The surface this nanobody covers lies in the N-terminal part of a cupin domain-containing protein from Betaproteobacteria. It consists of several short strands and a nearby loop region, where nonpolar side chains are interspersed with charged ones, many of them aspartates.

Target sequence: MVRRIVTIDNDQDRSFALADDHLQNPLLDPARPGFFRQKIWLTDSSPAVIHDLAWIDDVPELLEPLAGGSIFHIYQFPPDRVWLENIDAKKIASFYKSVNAEHAMQTEQNLHPYLQKTQTLDLCVILKGEISLILDKETVVLHEGDTVVQRATRHAWSNHSSTPCVIAISSHCAK

Starting nanobody (VHH): DVQLVESGGGLVQPGGSLRLSCAASESIASFKSMAWYRQGPGEQRELVAVIHIDGITWYADSVKGRFTISRDNAKNMVYLLMSNLRPEDTAVYYCNRDLRPPWGQGTQVTVSS

Residues are numbered sequentially along each chain, not by an antibody scheme. All structures and all gains or losses in binding described here are computational predictions, unconfirmed by measurement. Each mutant is built on, and compared with, the best design so far, which I call the reference. The first reference is the starting nanobody, which cannot be placed reliably on the target.

Ser33Thr, in CDR1, underperforms in silico. Threonine keeps the hydroxyl and adds a methyl branch, but neither version settles into a dependable binding mode, so contacts cannot explain the drop.

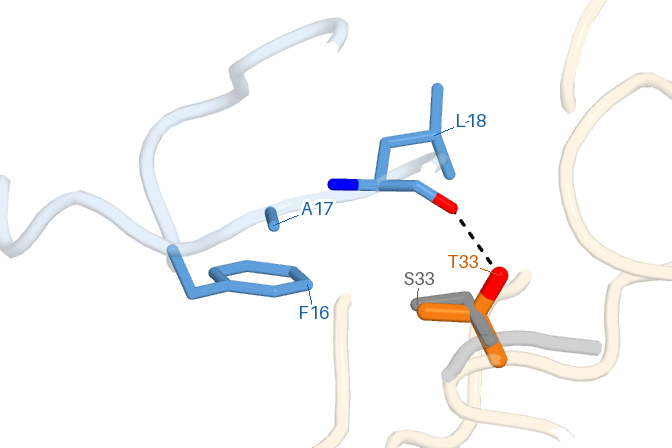
Ser33Thr near the target's Phe16, Ala17 and Leu18, with the old side chain in gray, the new one in orange and target residues in blue. Each close-up shows one of several predicted models, with close polar atoms joined by dashes; some don't hold up in repeat predictions, and the text doesn't count them.

Pro101Asp, in CDR3, is predicted to weaken binding. It trades a rigid ring for a more flexible, negatively charged residue, and the nanobody's placement remains uncertain.

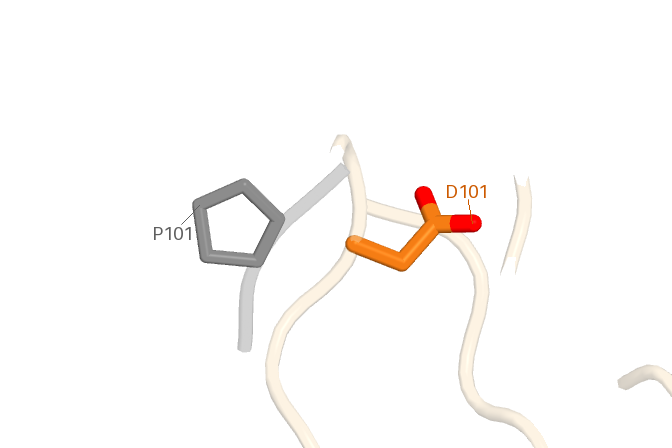
Pro101Asp, with the old binder laid onto the new pose and no target residue close enough to draw.

Pro101Leu is also expected to reduce affinity, again without a trustworthy pose. Since an acidic and a hydrophobic replacement both lose ground, proline's restraint on the loop may be what matters.

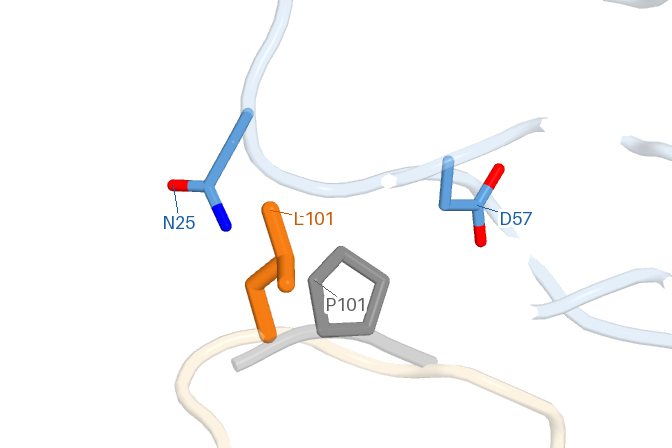
Pro101Leu with the target's Asn25 and Asp57.

Leu99Gly, also in CDR3, probably underperforms in silico. Glycine removes a hydrophobic side chain and loosens the backbone, but there is no reliable interface in which to trace either effect.

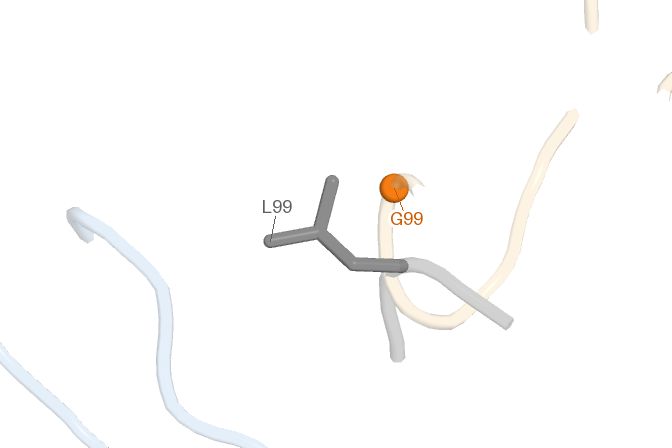
Leu99Gly, with the old binder laid onto the new pose and no target residue near enough to show.

Val50Phe, in CDR2, is predicted to diminish binding. The much larger side chain leaves the docking unresolved, so the cause is unclear, and the starting sequence is still the reference.

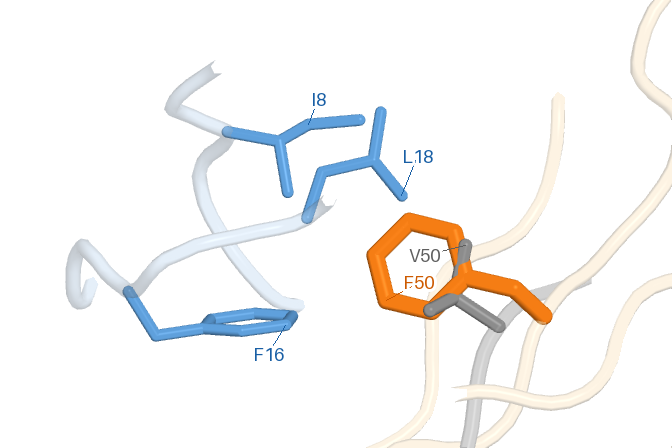
Val50Phe with the target's Ile8, Phe16 and Leu18.

With Trp58Arg, in CDR2, the nanobody outperforms the reference in silico by a wide margin, and a credible pose appears. Arg58 lies against the target's Ile8, Asn10 and Phe16, hydrogen bonds to the backbone of Asp9 and forms a salt bridge with Asp52. Arginine seems well suited to this mixed patch: its aliphatic stem can cover nonpolar groups while its charged tip engages a carbonyl and a carboxylate. Tryptophan offers bulk but no charge. This mutant becomes the reference.

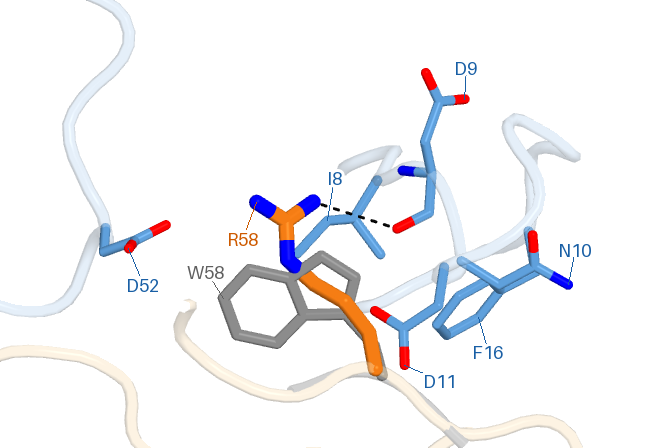
Trp58Arg with the target's Ile8, Asp9, Asn10, Asp11, Phe16 and Asp52.

Val50Pro leaves predicted binding essentially unchanged. Proline rests on the target's Phe16 and Leu18 just as valine does. Elsewhere, the binder's Leu99 gains a backbone hydrogen bond to the target's Arg4, and Arg58 loses touch with Phe16. Given the earlier phenylalanine result, this position appears to suit a compact nonpolar residue. Valine stays.

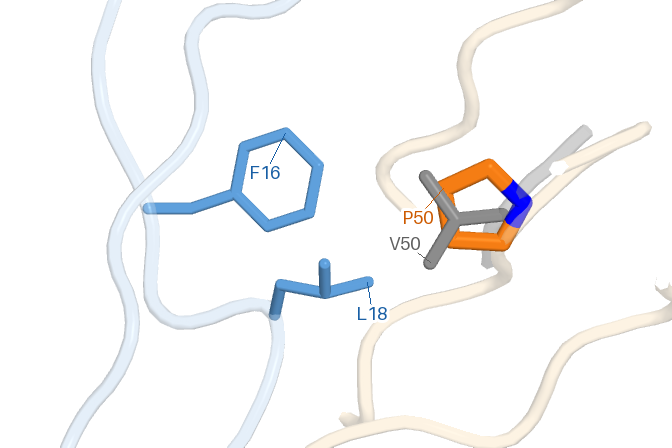
Val50Pro with the target's Phe16 and Leu18.

Arg100Phe, in CDR3, is expected to reduce affinity sharply. Arg100 forms a salt bridge with the target's Asp21, which an aromatic ring cannot replace, and the mutant no longer docks convincingly. That charge pair is plausibly one of the anchors of the interface.

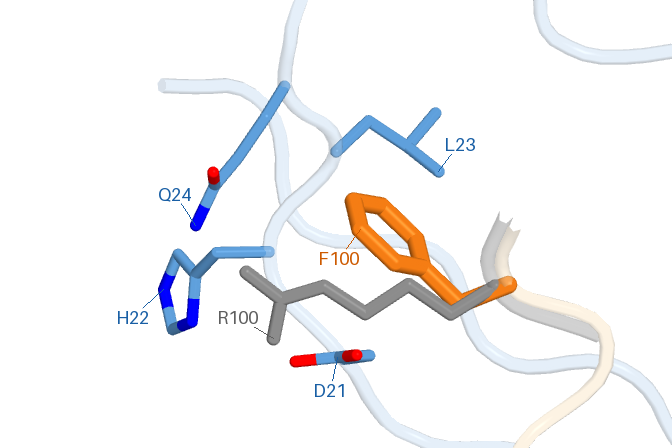
Arg100Phe with the target's Asp21, His22, Leu23 and Gln24.

Arg58Phe is predicted to weaken binding. Phenylalanine still meets the target's Ile8 and Phe16, but gives up the Asn10 contact, the hydrogen bond to the Asp9 backbone and the salt bridge with Asp52. A new backbone hydrogen bond from the binder's Leu99 to Arg4 does not make up for this. With two aromatic residues now trailing arginine, its polar interactions look like the source of its advantage.

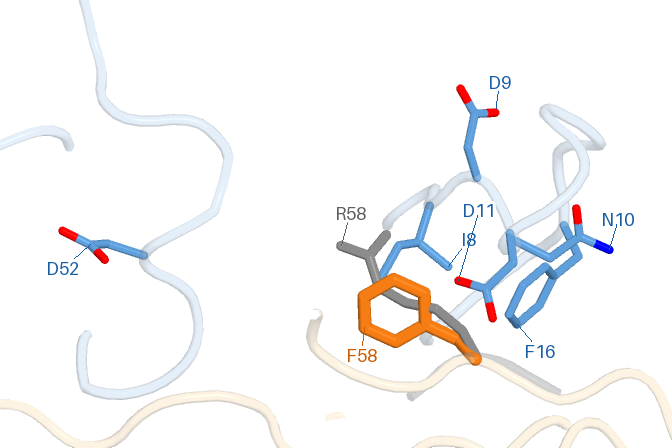
Arg58Phe with the target's Ile8, Asp9, Asn10, Asp11, Phe16 and Asp52.

Asp98Gly, in CDR3, is predicted to boost binding. Asp98 contacts the target's Ala19 and Asp21 and hydrogen bonds to the backbone of Asp20, but in doing so holds its negative charge close to that of Asp21. Glycine only grazes Leu18 and Ala19, so relief from repulsion or crowding may outweigh the lost contacts.

Nearby binder residues adjust as well. Arg100 gains a hydrogen bond to the target's Gln24, and Leu99 gains the backbone bond to Arg4 while leaving Val6, Leu18 and Ala19. Less favorably, the binder's Lys32 comes near the similarly charged Arg3. The reference is now Trp58Arg/Asp98Gly.

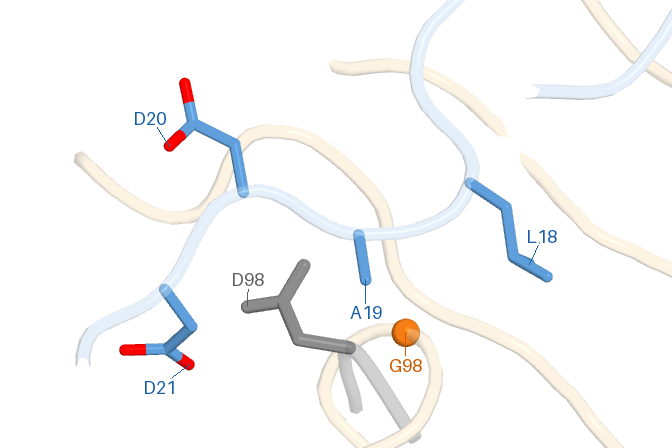
Asp98Gly with the target's Leu18, Ala19, Asp20 and Asp21.

Ser33Ala underperforms in silico. Both residues touch the target's Leu18, but only serine can hydrogen bond through its side chain to the backbone of Ala17. The bond between the binder's Arg100 and Gln24 also disappears. Together with the threonine result from the starting design, this suggests a need for both a hydroxyl and a small, unbranched side chain.

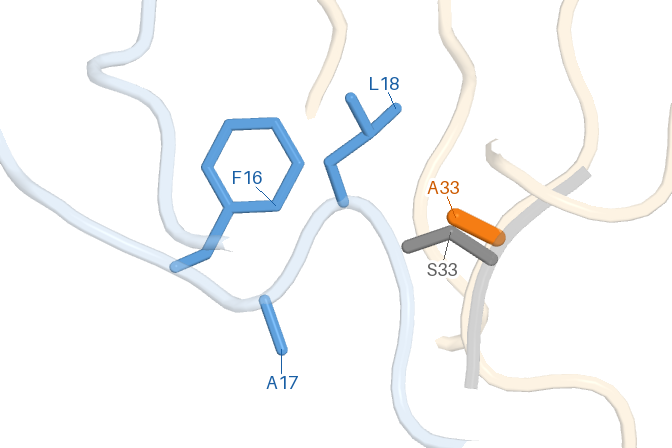
Ser33Ala with the target's Phe16, Ala17 and Leu18.

For Leu99Asn, the prediction is greatly diminished binding. In the reference, Leu99 nestles against the target's Trp41 and Ala54 while its backbone bonds to Arg4. Asparagine is of similar size but polar, and with it the pose becomes unreliable. A hydrophobic side chain is probably needed here, which also fits the likely loss seen with glycine.

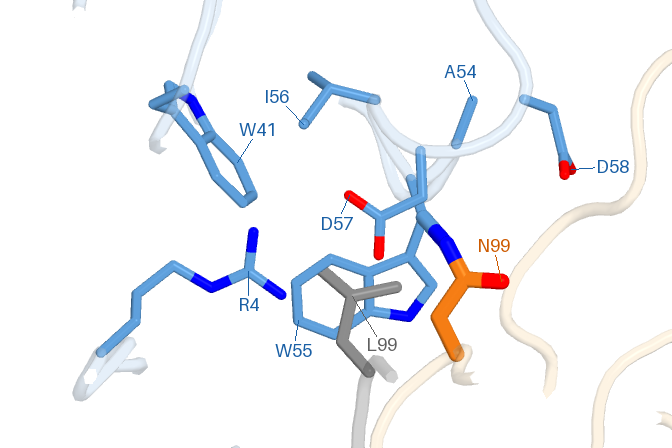
Leu99Asn with target residues including Arg4, Trp41, Ala54 and Trp55.

Tyr59His, in CDR2, performs on a par with the reference in silico. Tyrosine makes only marginal contact with the target's Asp11, whereas histidine hydrogen bonds to it through both backbone and side chain. The binder's Thr57 also bonds to Asp11, and Ser33 to the Leu18 backbone. In exchange, Ser33 loses its packing against Leu18, Arg100 against Gln24, and Trp103 against the target's Asp57. These changes may cancel, especially as new hydrogen bonds often just replace bonds to water. Tyrosine is kept.

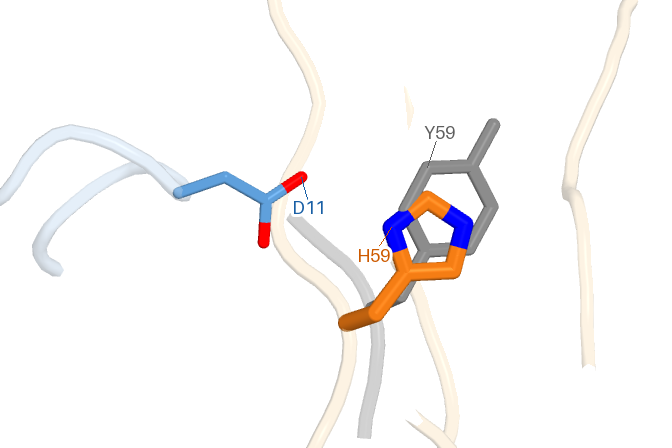
Tyr59His with the target's Asp11.

Gly98Tyr is predicted to weaken binding severely. The ring makes fuller contact with the target's Leu18 and Ala19 than glycine does, but the whole nanobody shifts. Its Lys32 loses the salt bridge with Asp20, along with the unfavorable approach to Arg3, and Ser33 switches its backbone partner from Ala17 to Leu18. The binder's Leu47 gains contact with Leu53 and its His52 bonds to the Ala17 backbone, without rescuing the result. Tyrosine is uncharged like glycine, so removing the aspartate's charge is not enough; there seems to be little room here.

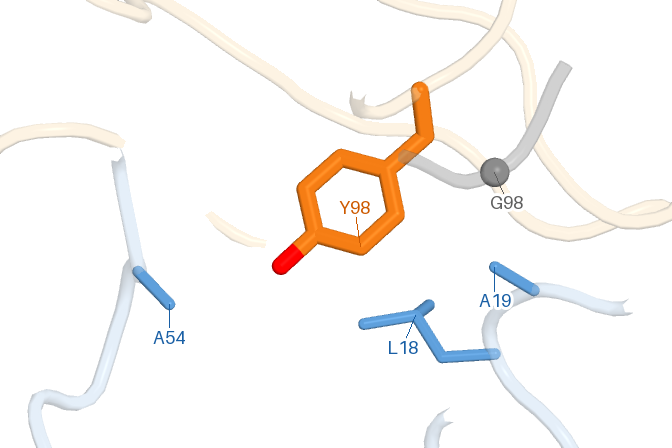
Gly98Tyr with the target's Leu18, Ala19 and Ala54.

Ile56Leu, in CDR2, is expected to enhance affinity. Isoleucine sits against the target's Asn10 and Phe16, while leucine keeps Phe16 and contacts Arg14 instead of Asn10. The binder's Arg58 adds a second salt bridge, to Asp9, and framework Gln44 reaches Leu53, although Trp103 loses its packing against Asp57. Moving the branch point one carbon outward may improve the fit, with some of the benefit coming through neighboring Arg58. This mutation is carried forward.

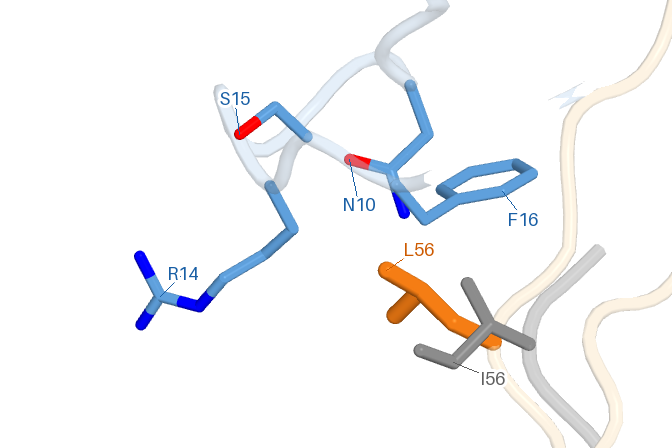
Ile56Leu with the target's Asn10, Arg14, Ser15 and Phe16.

The best design overall is Ile56Leu/Trp58Arg/Asp98Gly. It far outperforms the starting nanobody in silico, and its modelled interface is of moderate confidence.

Final sequence: DVQLVESGGGLVQPGGSLRLSCAASESIASFKSMAWYRQGPGEQRELVAVIHIDGLTRYADSVKGRFTISRDNAKNMVYLLMSNLRPEDTAVYYCNRGLRPPWGQGTQVTVSS

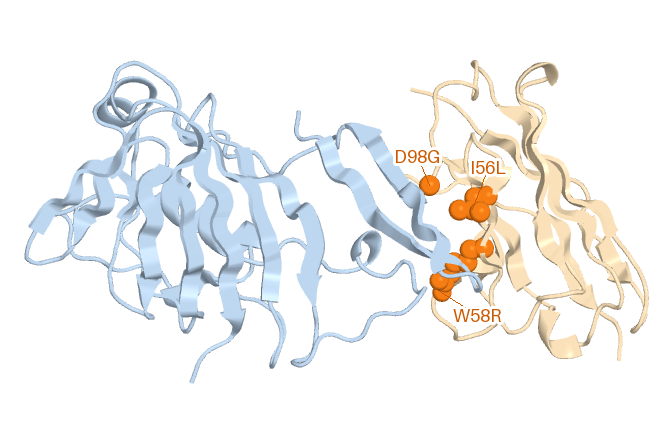
The final complex, with the target in pale blue, the binder in pale orange and the side chains that differ from the start as orange spheres.

On this target, the predictions favor positive side chains placed against its aspartates. The clearest cases are the binder's Arg58, paired with Asp9 and Asp52, and Arg100, paired with Asp21. Lys32, Lys64 and Arg97 add modelled salt bridges to Asp20, Asp11 and Asp21 respectively, though none was tested by mutation. The same caveat applies to framework Arg45 and Leu47, whose backbones bond to those of the target's Ala54 and Asp52.

Among the uncharged binder positions, the predictions favor leucine at 99 against the target's Trp41 and Ala54, leucine at 56 against Arg14 and Phe16, and a compact nonpolar residue at 50 over Phe16 and Leu18. They also favor serine at 33 for the Ala17 backbone, glycine at 98 and, on thinner evidence, proline at 101, while 59 accepts tyrosine or histidine. They argue against aromatic replacements for either key arginine, a polar residue at 99, a large ring at 50 or 98, and a negative charge beside the target's Asp21.